The target is a DCL family protein from Betaproteobacteria.

Target sequence: MARKKPIVLETISFDTQTLALNFFHEMLQRYVPGEQVMPEDTLHLAELFKRHPTYLSKVGPGVKYFEVMPEQFNSQCFCAVLNDGTKEGFSYRKCVTQKGD

Starting minibinder sequence: NNYSGLSPEERQILIAILQMLYREIMALAKLIRQRIAELERQGLGGSPEGRRTKRFLRDLMEEAAIVMALLQEAQQ

Structure prediction before any mutation:
Amino acid sequence: MARKKPIVLETISFDTQTLALNFFHEMLQRYVPGEQVMPEDTLHLAELFKRHPTYLSKVGPGVKYFEVMPEQFNSQCFCAVLNDGTKEGFSYRKCVTQKGD
Amino acid sequence: NNYSGLSPEERQILIAILQMLYREIMALAKLIRQRIAELERQGLGGSPEGRRTKRFLRDLMEEAAIVMALLQEAQQ
Repeated sequence: MARKKPIVLETISFDTQTLALNFFHEMLQRYVPGEQVMPEDTLHLAELFKRHPTYLSKVGPGVKYFEVMPEQFNSQCFCAVLNDGTKEGFSYRKCVTQKGD
Repeated sequence: NNYSGLSPEERQILIAILQMLYREIMALAKLIRQRIAELERQGLGGSPEGRRTKRFLRDLMEEAAIVMALLQEAQQ
């Protein structure tokens, strides 16, 4: 029997991976490179970031805020700005789909 | 499958989302492959840019495969 594969965050839940992918895709589309992510979006994004396969190495001294940064070929991605000023770009898709370590 | 319990309309919405995500990923992958081919012609495939660009493609193709698997499941 096939089962739903929900994505459950502390701040929001999705019945399927597809709905989570769409939610964060649409969130990213609301920004341009250089913009800081707004507070409500930050709540969800912080919980999503914890699912990243290499989260523990990326989080370092802790996240100060999130922004959107340029990526190759005129694309963009979310970026964790850490308390030491370091910036860690990450794929929201990896956060949704690659949990399970 | 992950889509049991959804109305036909809800299922079609999920399929449309997955198709859009897949198309976006593959469009970007095309640009990346073109750049890799250019770098290889210049003898720069092993350069820092060459290595970064190839890593970006590898990661993106892994994500594309996952989206395609979800799409195939939704179409069952």

Every structure and binding effect described here is a computational prediction, not a measurement.

The first design puts serine in place of Ile66, on the binder's second helix, and predicted affinity declines sharply. In the starting binder, Ile66 rests against target Thr97; with serine, the complex cannot be modelled with confidence. Losing nonpolar bulk may be more than this particular sequence can absorb. The starting binder remains the parent, the best design so far and the basis for the next comparison.

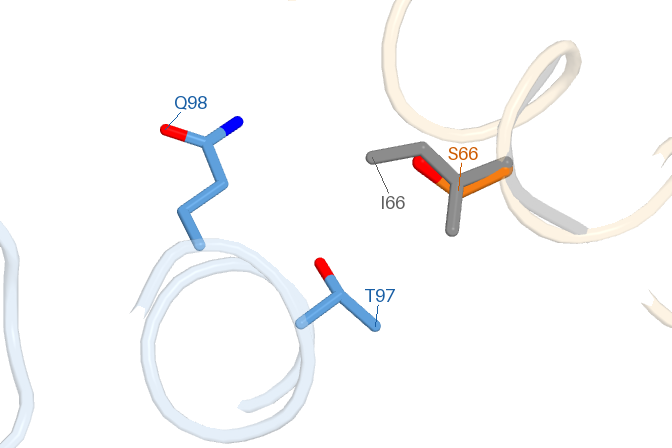
Serine in place of Ile66, overlaid on the parent's pose near target Thr97 and Gln98, with the old side chain gray, the new one orange and target residues blue. Only one of the repeated predictions is pictured each time, with dashes for its possible hydrogen bonds; the discussion ignores those that don't recur across predictions.

With phenylalanine in place of Leu28, on the first helix, the design is modelled as a severely compromised binder. Leucine fits against target Phe73 and Ser75, whereas the variant has no reliable bound arrangement. A second aromatic ring could in principle stack with Phe73, but this one is probably too large or rigid for the space.

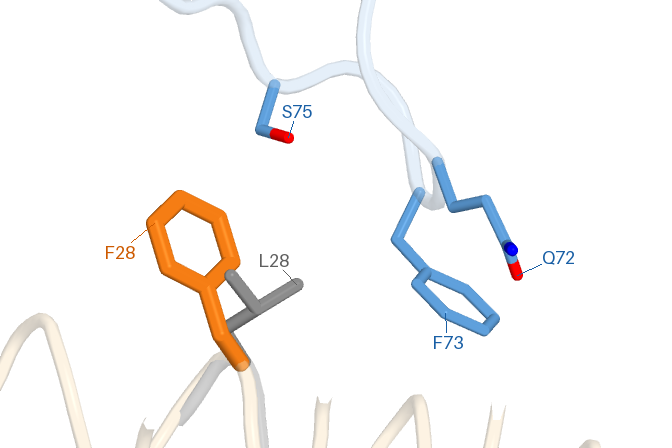
Phenylalanine in place of Leu28, with target Gln72, Phe73 and Ser75.

Glutamine in place of Asn2, in the binder's N-terminal loop, raises predicted affinity. Asparagine lies against target Lys4, while glutamine meets target Thr16 and forms a hydrogen bond to the backbone of Gln17. The amide is the same, so the extra methylene likely supplies the reach for that bond. This design becomes the parent.

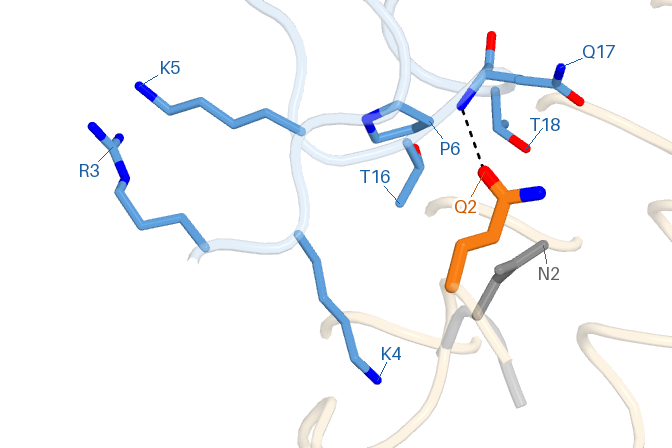
Glutamine in place of Asn2, with target Arg3 to Pro6 and Thr16 to Thr18.

For tryptophan in place of Arg52, on the second helix, predicted binding is far down. Arginine only grazes target Gln72, and tryptophan makes fuller contact with it. However, binder Phe56 loses Gln72, and binder Thr53 loses target Phe73. The bulky indole seems to gain its contact at its neighbours' expense, and it also removes a positive charge.

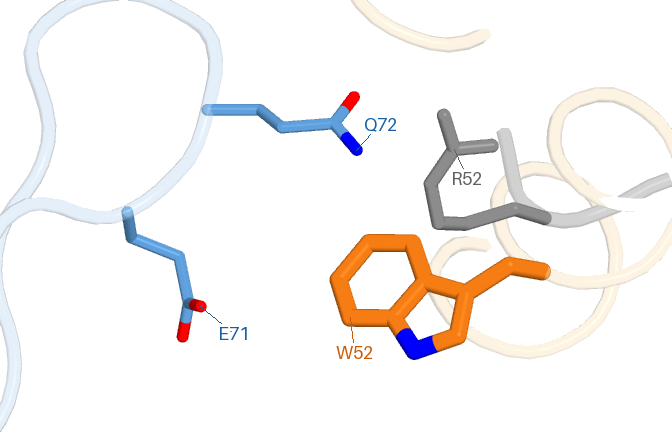
Tryptophan in place of Arg52, with target Glu71 and Gln72.

The next design combines leucine in place of Met20 with valine in place of Leu31, both on the first helix, and computed affinity declines. Methionine lies against target His25, but leucine finds no lasting partner. Valine sits against target Phe73, which Leu31 only brushes.

Elsewhere, binder Gln2 gains a hydrogen bond to target Gln17 but leaves Thr16, and binder Leu70 also meets Gln17. Binder Leu28 loses target Phe73, and the salt bridge from binder Asp59 to target Lys94 opens. The lost His25 contact is a plausible cause, though the two mutations cannot be judged separately.

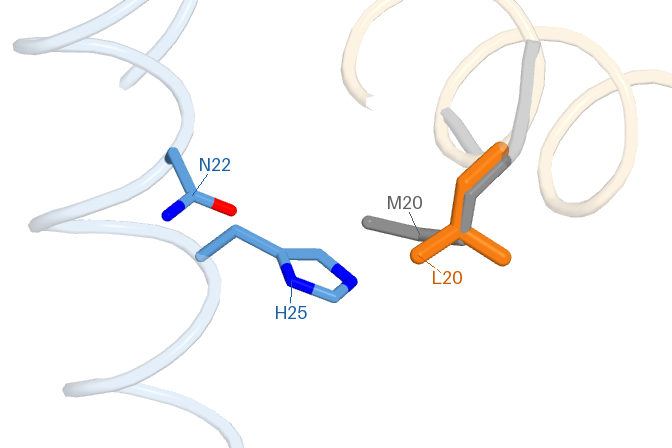
Leucine in place of Met20, with target Asn22 and His25.

A design with arginine in place of Glu24, on the first helix, behaves as a much poorer binder in the prediction. Glutamate both lies against target His25 and hydrogen-bonds to it, and with arginine no dependable complex emerges. Replacing an acceptor with a longer, positively charged donor probably spoils the pairing with the imidazole ring.

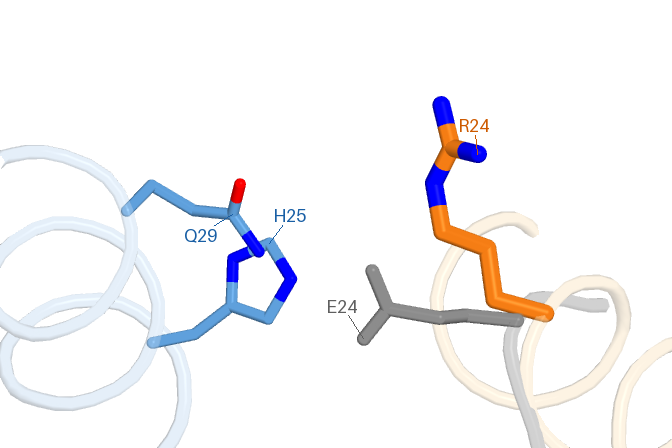
Arginine in place of Glu24, overlaid on the parent's pose near target His25 and Gln29.

Arginine in place of Leu18, also on the first helix, greatly lowers predicted affinity. Leucine sits against target Thr18, while the variant's position on the target is uncertain. Threonine's methyl group suits a nonpolar neighbour, and a long charged side chain may be costly to enclose there.

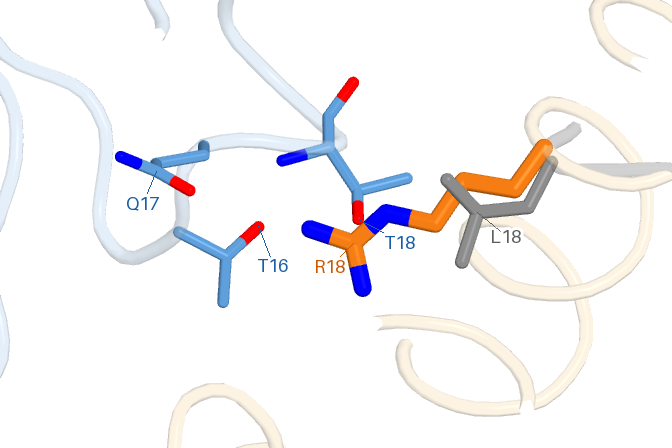
Arginine in place of Leu18, overlaid on the parent's pose near target Thr16, Gln17 and Thr18.

The call for isoleucine in place of Met20 is that predicted binding is steeply down. The parent's methionine contacts target His25, but the variant yields no trustworthy pose to compare. Both designs with a branched residue here fare worse, which suggests that methionine's slender, flexible chain reaches the ring in a way that hydrophobicity alone does not ensure.

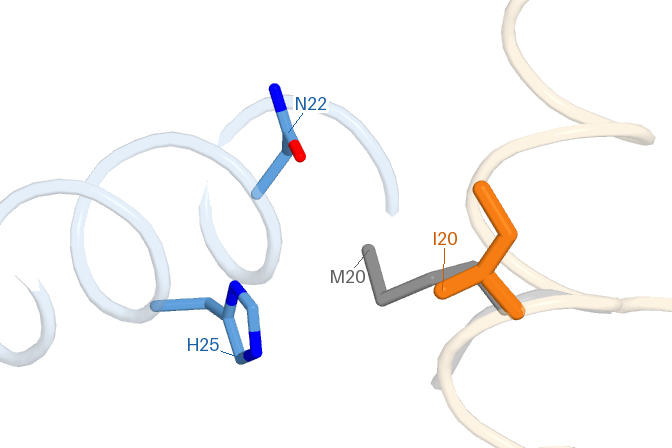
Isoleucine in place of Met20, overlaid on the parent's pose near target Asn22 and His25.

For the design with leucine in place of Ile17, on the first helix, modelled affinity declines steeply. Both isomers touch target Thr18 and Asn22, so the contacts do not explain the result. The position of the side chain's branch may matter to the fit even when its partners stay the same.

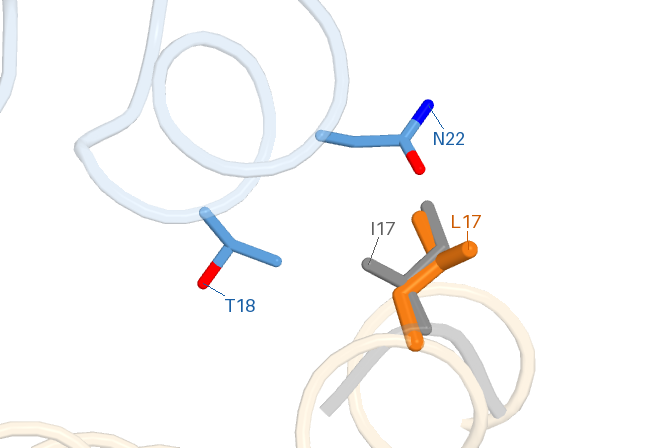
Leucine in place of Ile17, with target Thr18 and Asn22.

Glutamine in place of Arg52 gives a binder predicted to be weaker. The faint contact with target Gln72 disappears, and binder Thr53 and Phe56 both come away from target Phe73. Farther off, binder Gln2 loses target Thr16 and binder Leu70 gains target Gln17. Since two quite different replacements do worse, arginine may help indirectly, through its charge or by positioning this part of the helix.

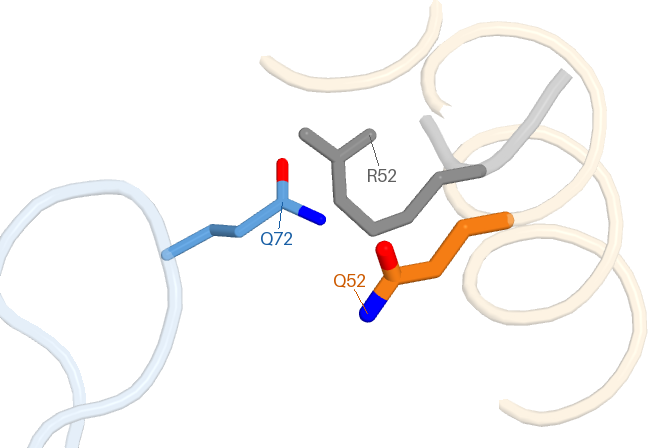
Glutamine in place of Arg52, with target Gln72.

Together, isoleucine in place of Glu24 and alanine in place of Leu31 lower expected affinity by a wide margin. No convincing bound structure results. Isoleucine's side chain cannot make glutamate's hydrogen bond to target His25, and alanine has less reach toward target Phe73, which leucine only just touches. The outcome agrees with a need for Glu24, but either mutation could contribute.

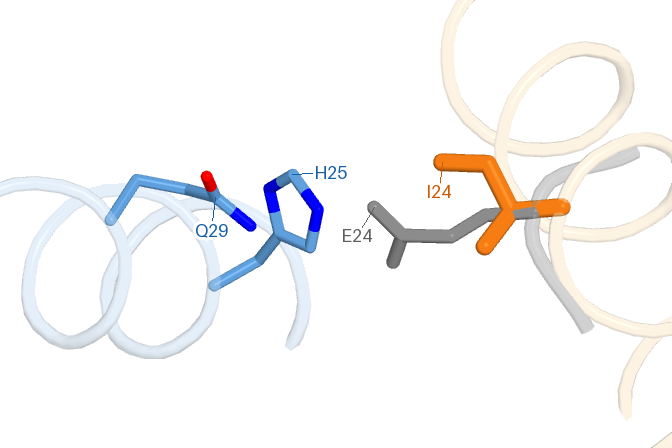
Isoleucine in place of Glu24, overlaid on the parent's pose near target His25 and Gln29.

With glutamine in place of Leu14, on the first helix, predicted binding is up. Glutamine keeps leucine's contacts with target Thr18 and Leu19 and also reaches Thr16, to which it hydrogen-bonds. Binder Leu70 settles against target Gln17 as well. This threonine-rich patch appears to suit a side chain with a nonpolar stem and a polar tip. The design, carrying Gln2 and Gln14, becomes the parent.

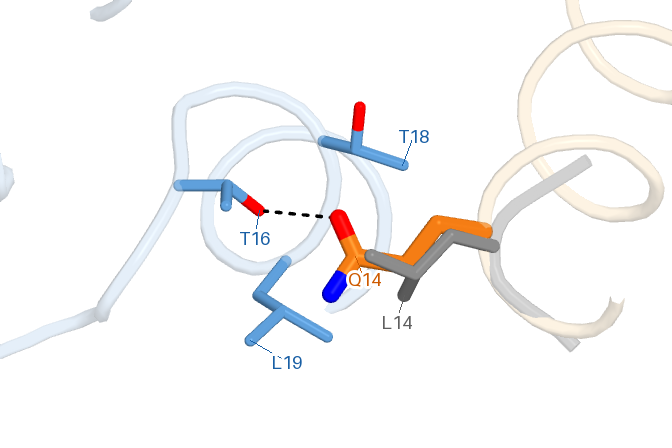
Glutamine in place of Leu14, with target Thr16, Thr18 and Leu19.

For arginine in place of Leu70, late in the second helix, computed affinity holds about steady. Leucine rests on target Gln17, which arginine merely skims. Packing also fades between binder Gln2 and target Gln17, binder Glu24 and target His25, and binder Ile66 and target Lys99. These losses carry no evident cost, suggesting that position 70 lies at a tolerant edge. The parent keeps leucine.

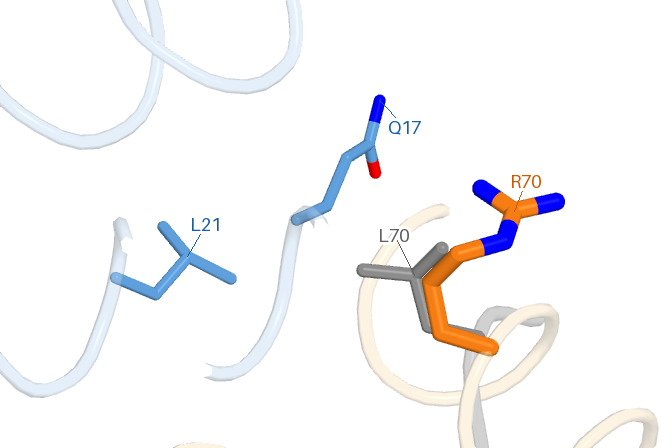
Arginine in place of Leu70, with target Gln17 and Leu21.

The design with valine in place of Ile25, on the first helix, is modelled as roughly equivalent to the parent. Shorter by one carbon, valine retains only a trace of isoleucine's contact with target Arg93, and binder Asp59 loses its salt bridge to target Lys94. Neither interaction seems decisive here, and the mutation is not carried forward.

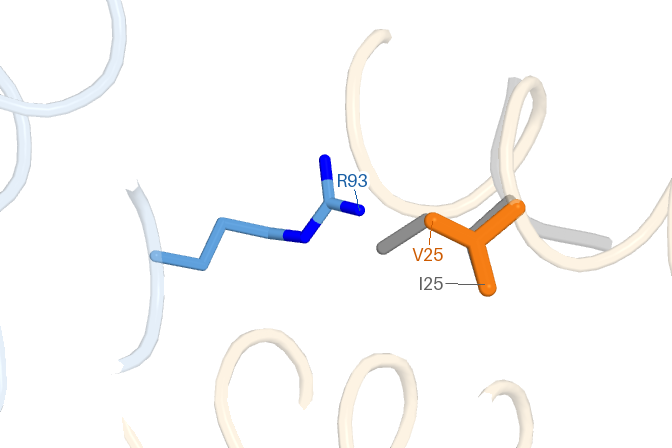
Valine in place of Ile25, with target Arg93.

Phenylalanine in place of Tyr3, in the N-terminal loop, lowers predicted affinity. Tyrosine lies against target Thr16 and hydrogen-bonds to Thr18, whereas phenylalanine keeps only a glancing contact with Thr18. Binder Gln2 and Leu70 also lose their packing against target Gln17, as does binder Glu24 against target His25. The hydroxyl is the only chemical difference, so its hydrogen bond likely helps hold the loop in place.

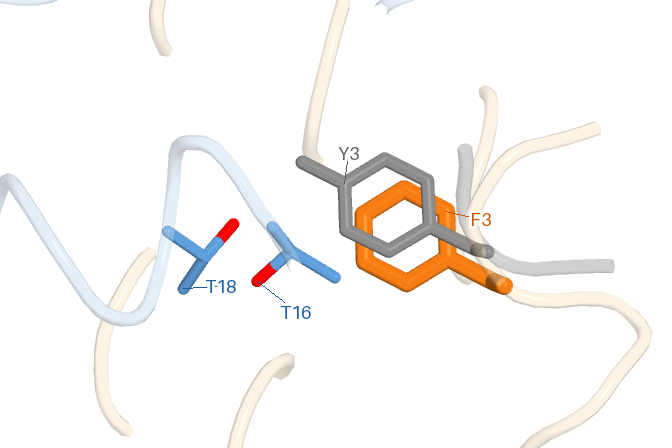
Phenylalanine in place of Tyr3, with target Thr16 and Thr18.

For glutamine in place of Asn1, predicted binding is essentially flat. Asparagine has no consistent partner, and glutamine only brushes target Arg3. A longer amide probably offers little at a chain end that is free to move, and the parent stays as it is.

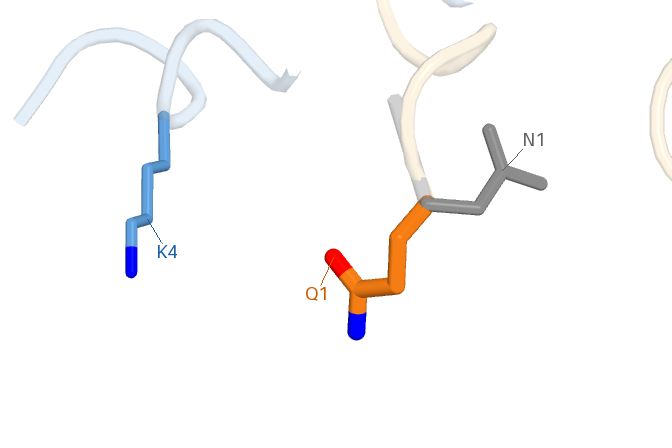
Glutamine in place of Asn1, with target Lys4.

With aspartate in place of Ser4, in the N-terminal loop, and serine in place of Ile66, predicted affinity improves. Ser4 has no stable target contact, while aspartate lightly touches target Arg3, where opposite charges may help. Ser66 keeps isoleucine's contact with target Thr97 but not with Lys99, and binder Ile32 gains target Gln72.

Ser66 alone is predicted to be very damaging in the starting binder, so its effect apparently depends on the surrounding sequence. Asp4 may compensate for it, or Gln2 and Gln14 may secure the binder enough to accommodate it. No design separates these possibilities, and both mutations pass into the new parent.

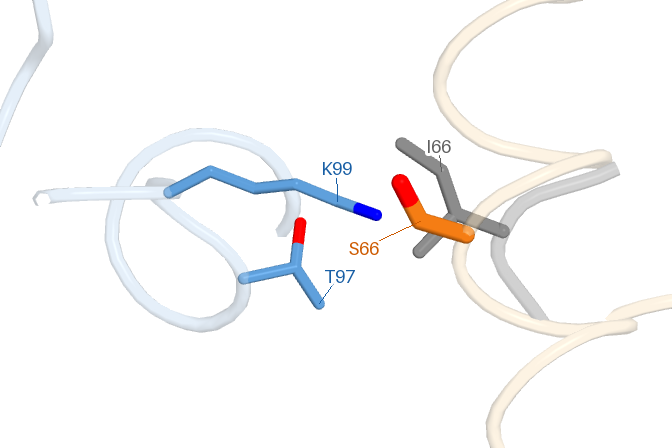
Serine in place of Ile66, with target Thr97 and Lys99.

Valine in place of Ile32, on the first helix, gives a binder computed to be about equal to the parent. Valine keeps target Phe73 but gives up Gln72. Binder Thr53 and Phe56 move onto Phe73 as binder Leu31 leaves it, and binder Asp59 loses its packing against target Lys94. The gains and losses may cancel, and the parent retains isoleucine.

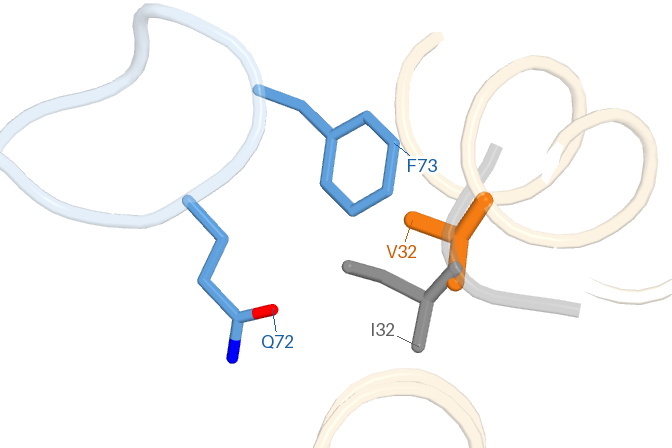
Valine in place of Ile32, with target Gln72 and Phe73.

Pairing tyrosine in place of Ile25 with alanine in place of Asp59, on the second helix, lowers modelled affinity. Tyrosine keeps the contact with target Arg93 and adds a hydrogen bond, while alanine gives up both the packing and the salt bridge with target Lys94. Binder Arg52 gains target Gln72 as binder Ile32 loses it, and binder Thr53 and Phe56 gain target Phe73 as binder Leu31 loses it. Binder Glu63 also parts from target Lys94. Removing an acid beside this basic patch may be the cost, or tyrosine's bulk may shift the helices; the pair leaves that unresolved.

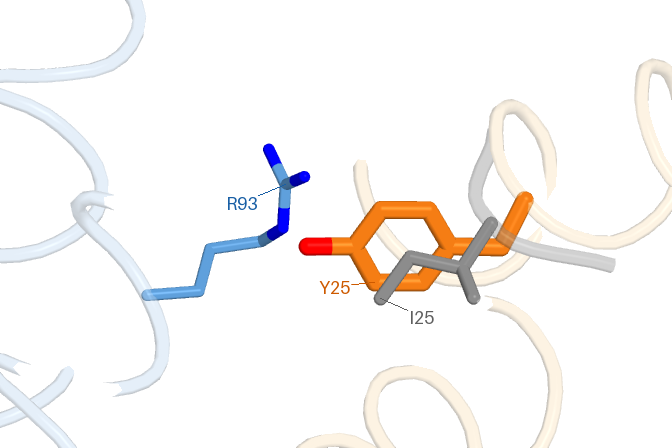
Tyrosine in place of Ile25, with target Arg93.

The best design overall has glutamine in place of Asn2, aspartate in place of Ser4, glutamine in place of Leu14 and serine in place of Ile66. It is predicted to bind far better than the starting binder, and its interface is modelled with confidence.

Final sequence: NQYDGLSPEERQIQIAILQMLYREIMALAKLIRQRIAELERQGLGGSPEGRRTKRFLRDLMEEAASVMALLQEAQQ

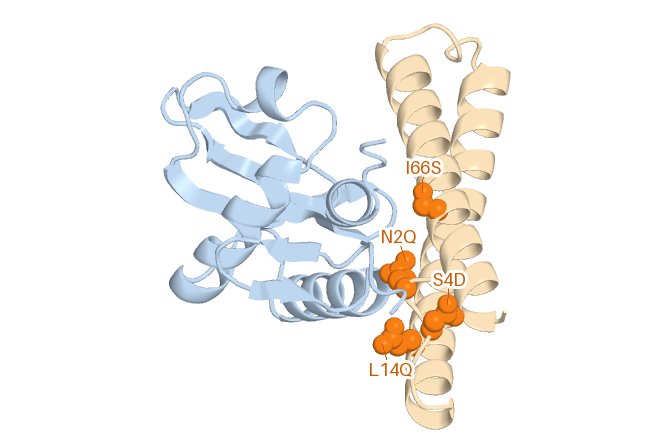
The final complex, with the target pale blue, the binder pale orange and the side chains that differ from the start as orange spheres.

Around target Thr16 to Leu19, the predictions favor side chains that both pack and form hydrogen bonds: binder Gln2 to the backbone of Gln17, binder Tyr3 to Thr18, and binder Gln14 to Thr16. Beside them, they favor the nonpolar shapes of binder Ile17 and Leu18 against target Thr18. Target His25 is best served by a flexible methionine at binder position 20 and a hydrogen-bonding glutamate at 24, with the binder's untested Leu21 alongside.

Target Phe73 sits among binder Leu28, Leu31, Ile32 and Arg35, with leucine strongly preferred to phenylalanine at 28. Nearby, binder Arg52 is worth keeping despite its slight direct contact. Target Arg93 and Lys94 form salt bridges with binder Glu63 and Asp59 respectively, though neither acid is tested alone. Binder Asp4 and Ser66 are supported only as a pair, in a sequence that already has Gln2 and Gln14.

The binder tolerates glutamine at 1, valine at 25 or 32 and arginine at 70, without predicted gain. The predictions argue against larger aromatics at 28 and 52, arginine at 18 and 24, and removing the hydroxyl of Tyr3. They also warn against treating similar hydrophobic residues as interchangeable at 17 and 20, where even a conservative mutation can carry a large predicted cost.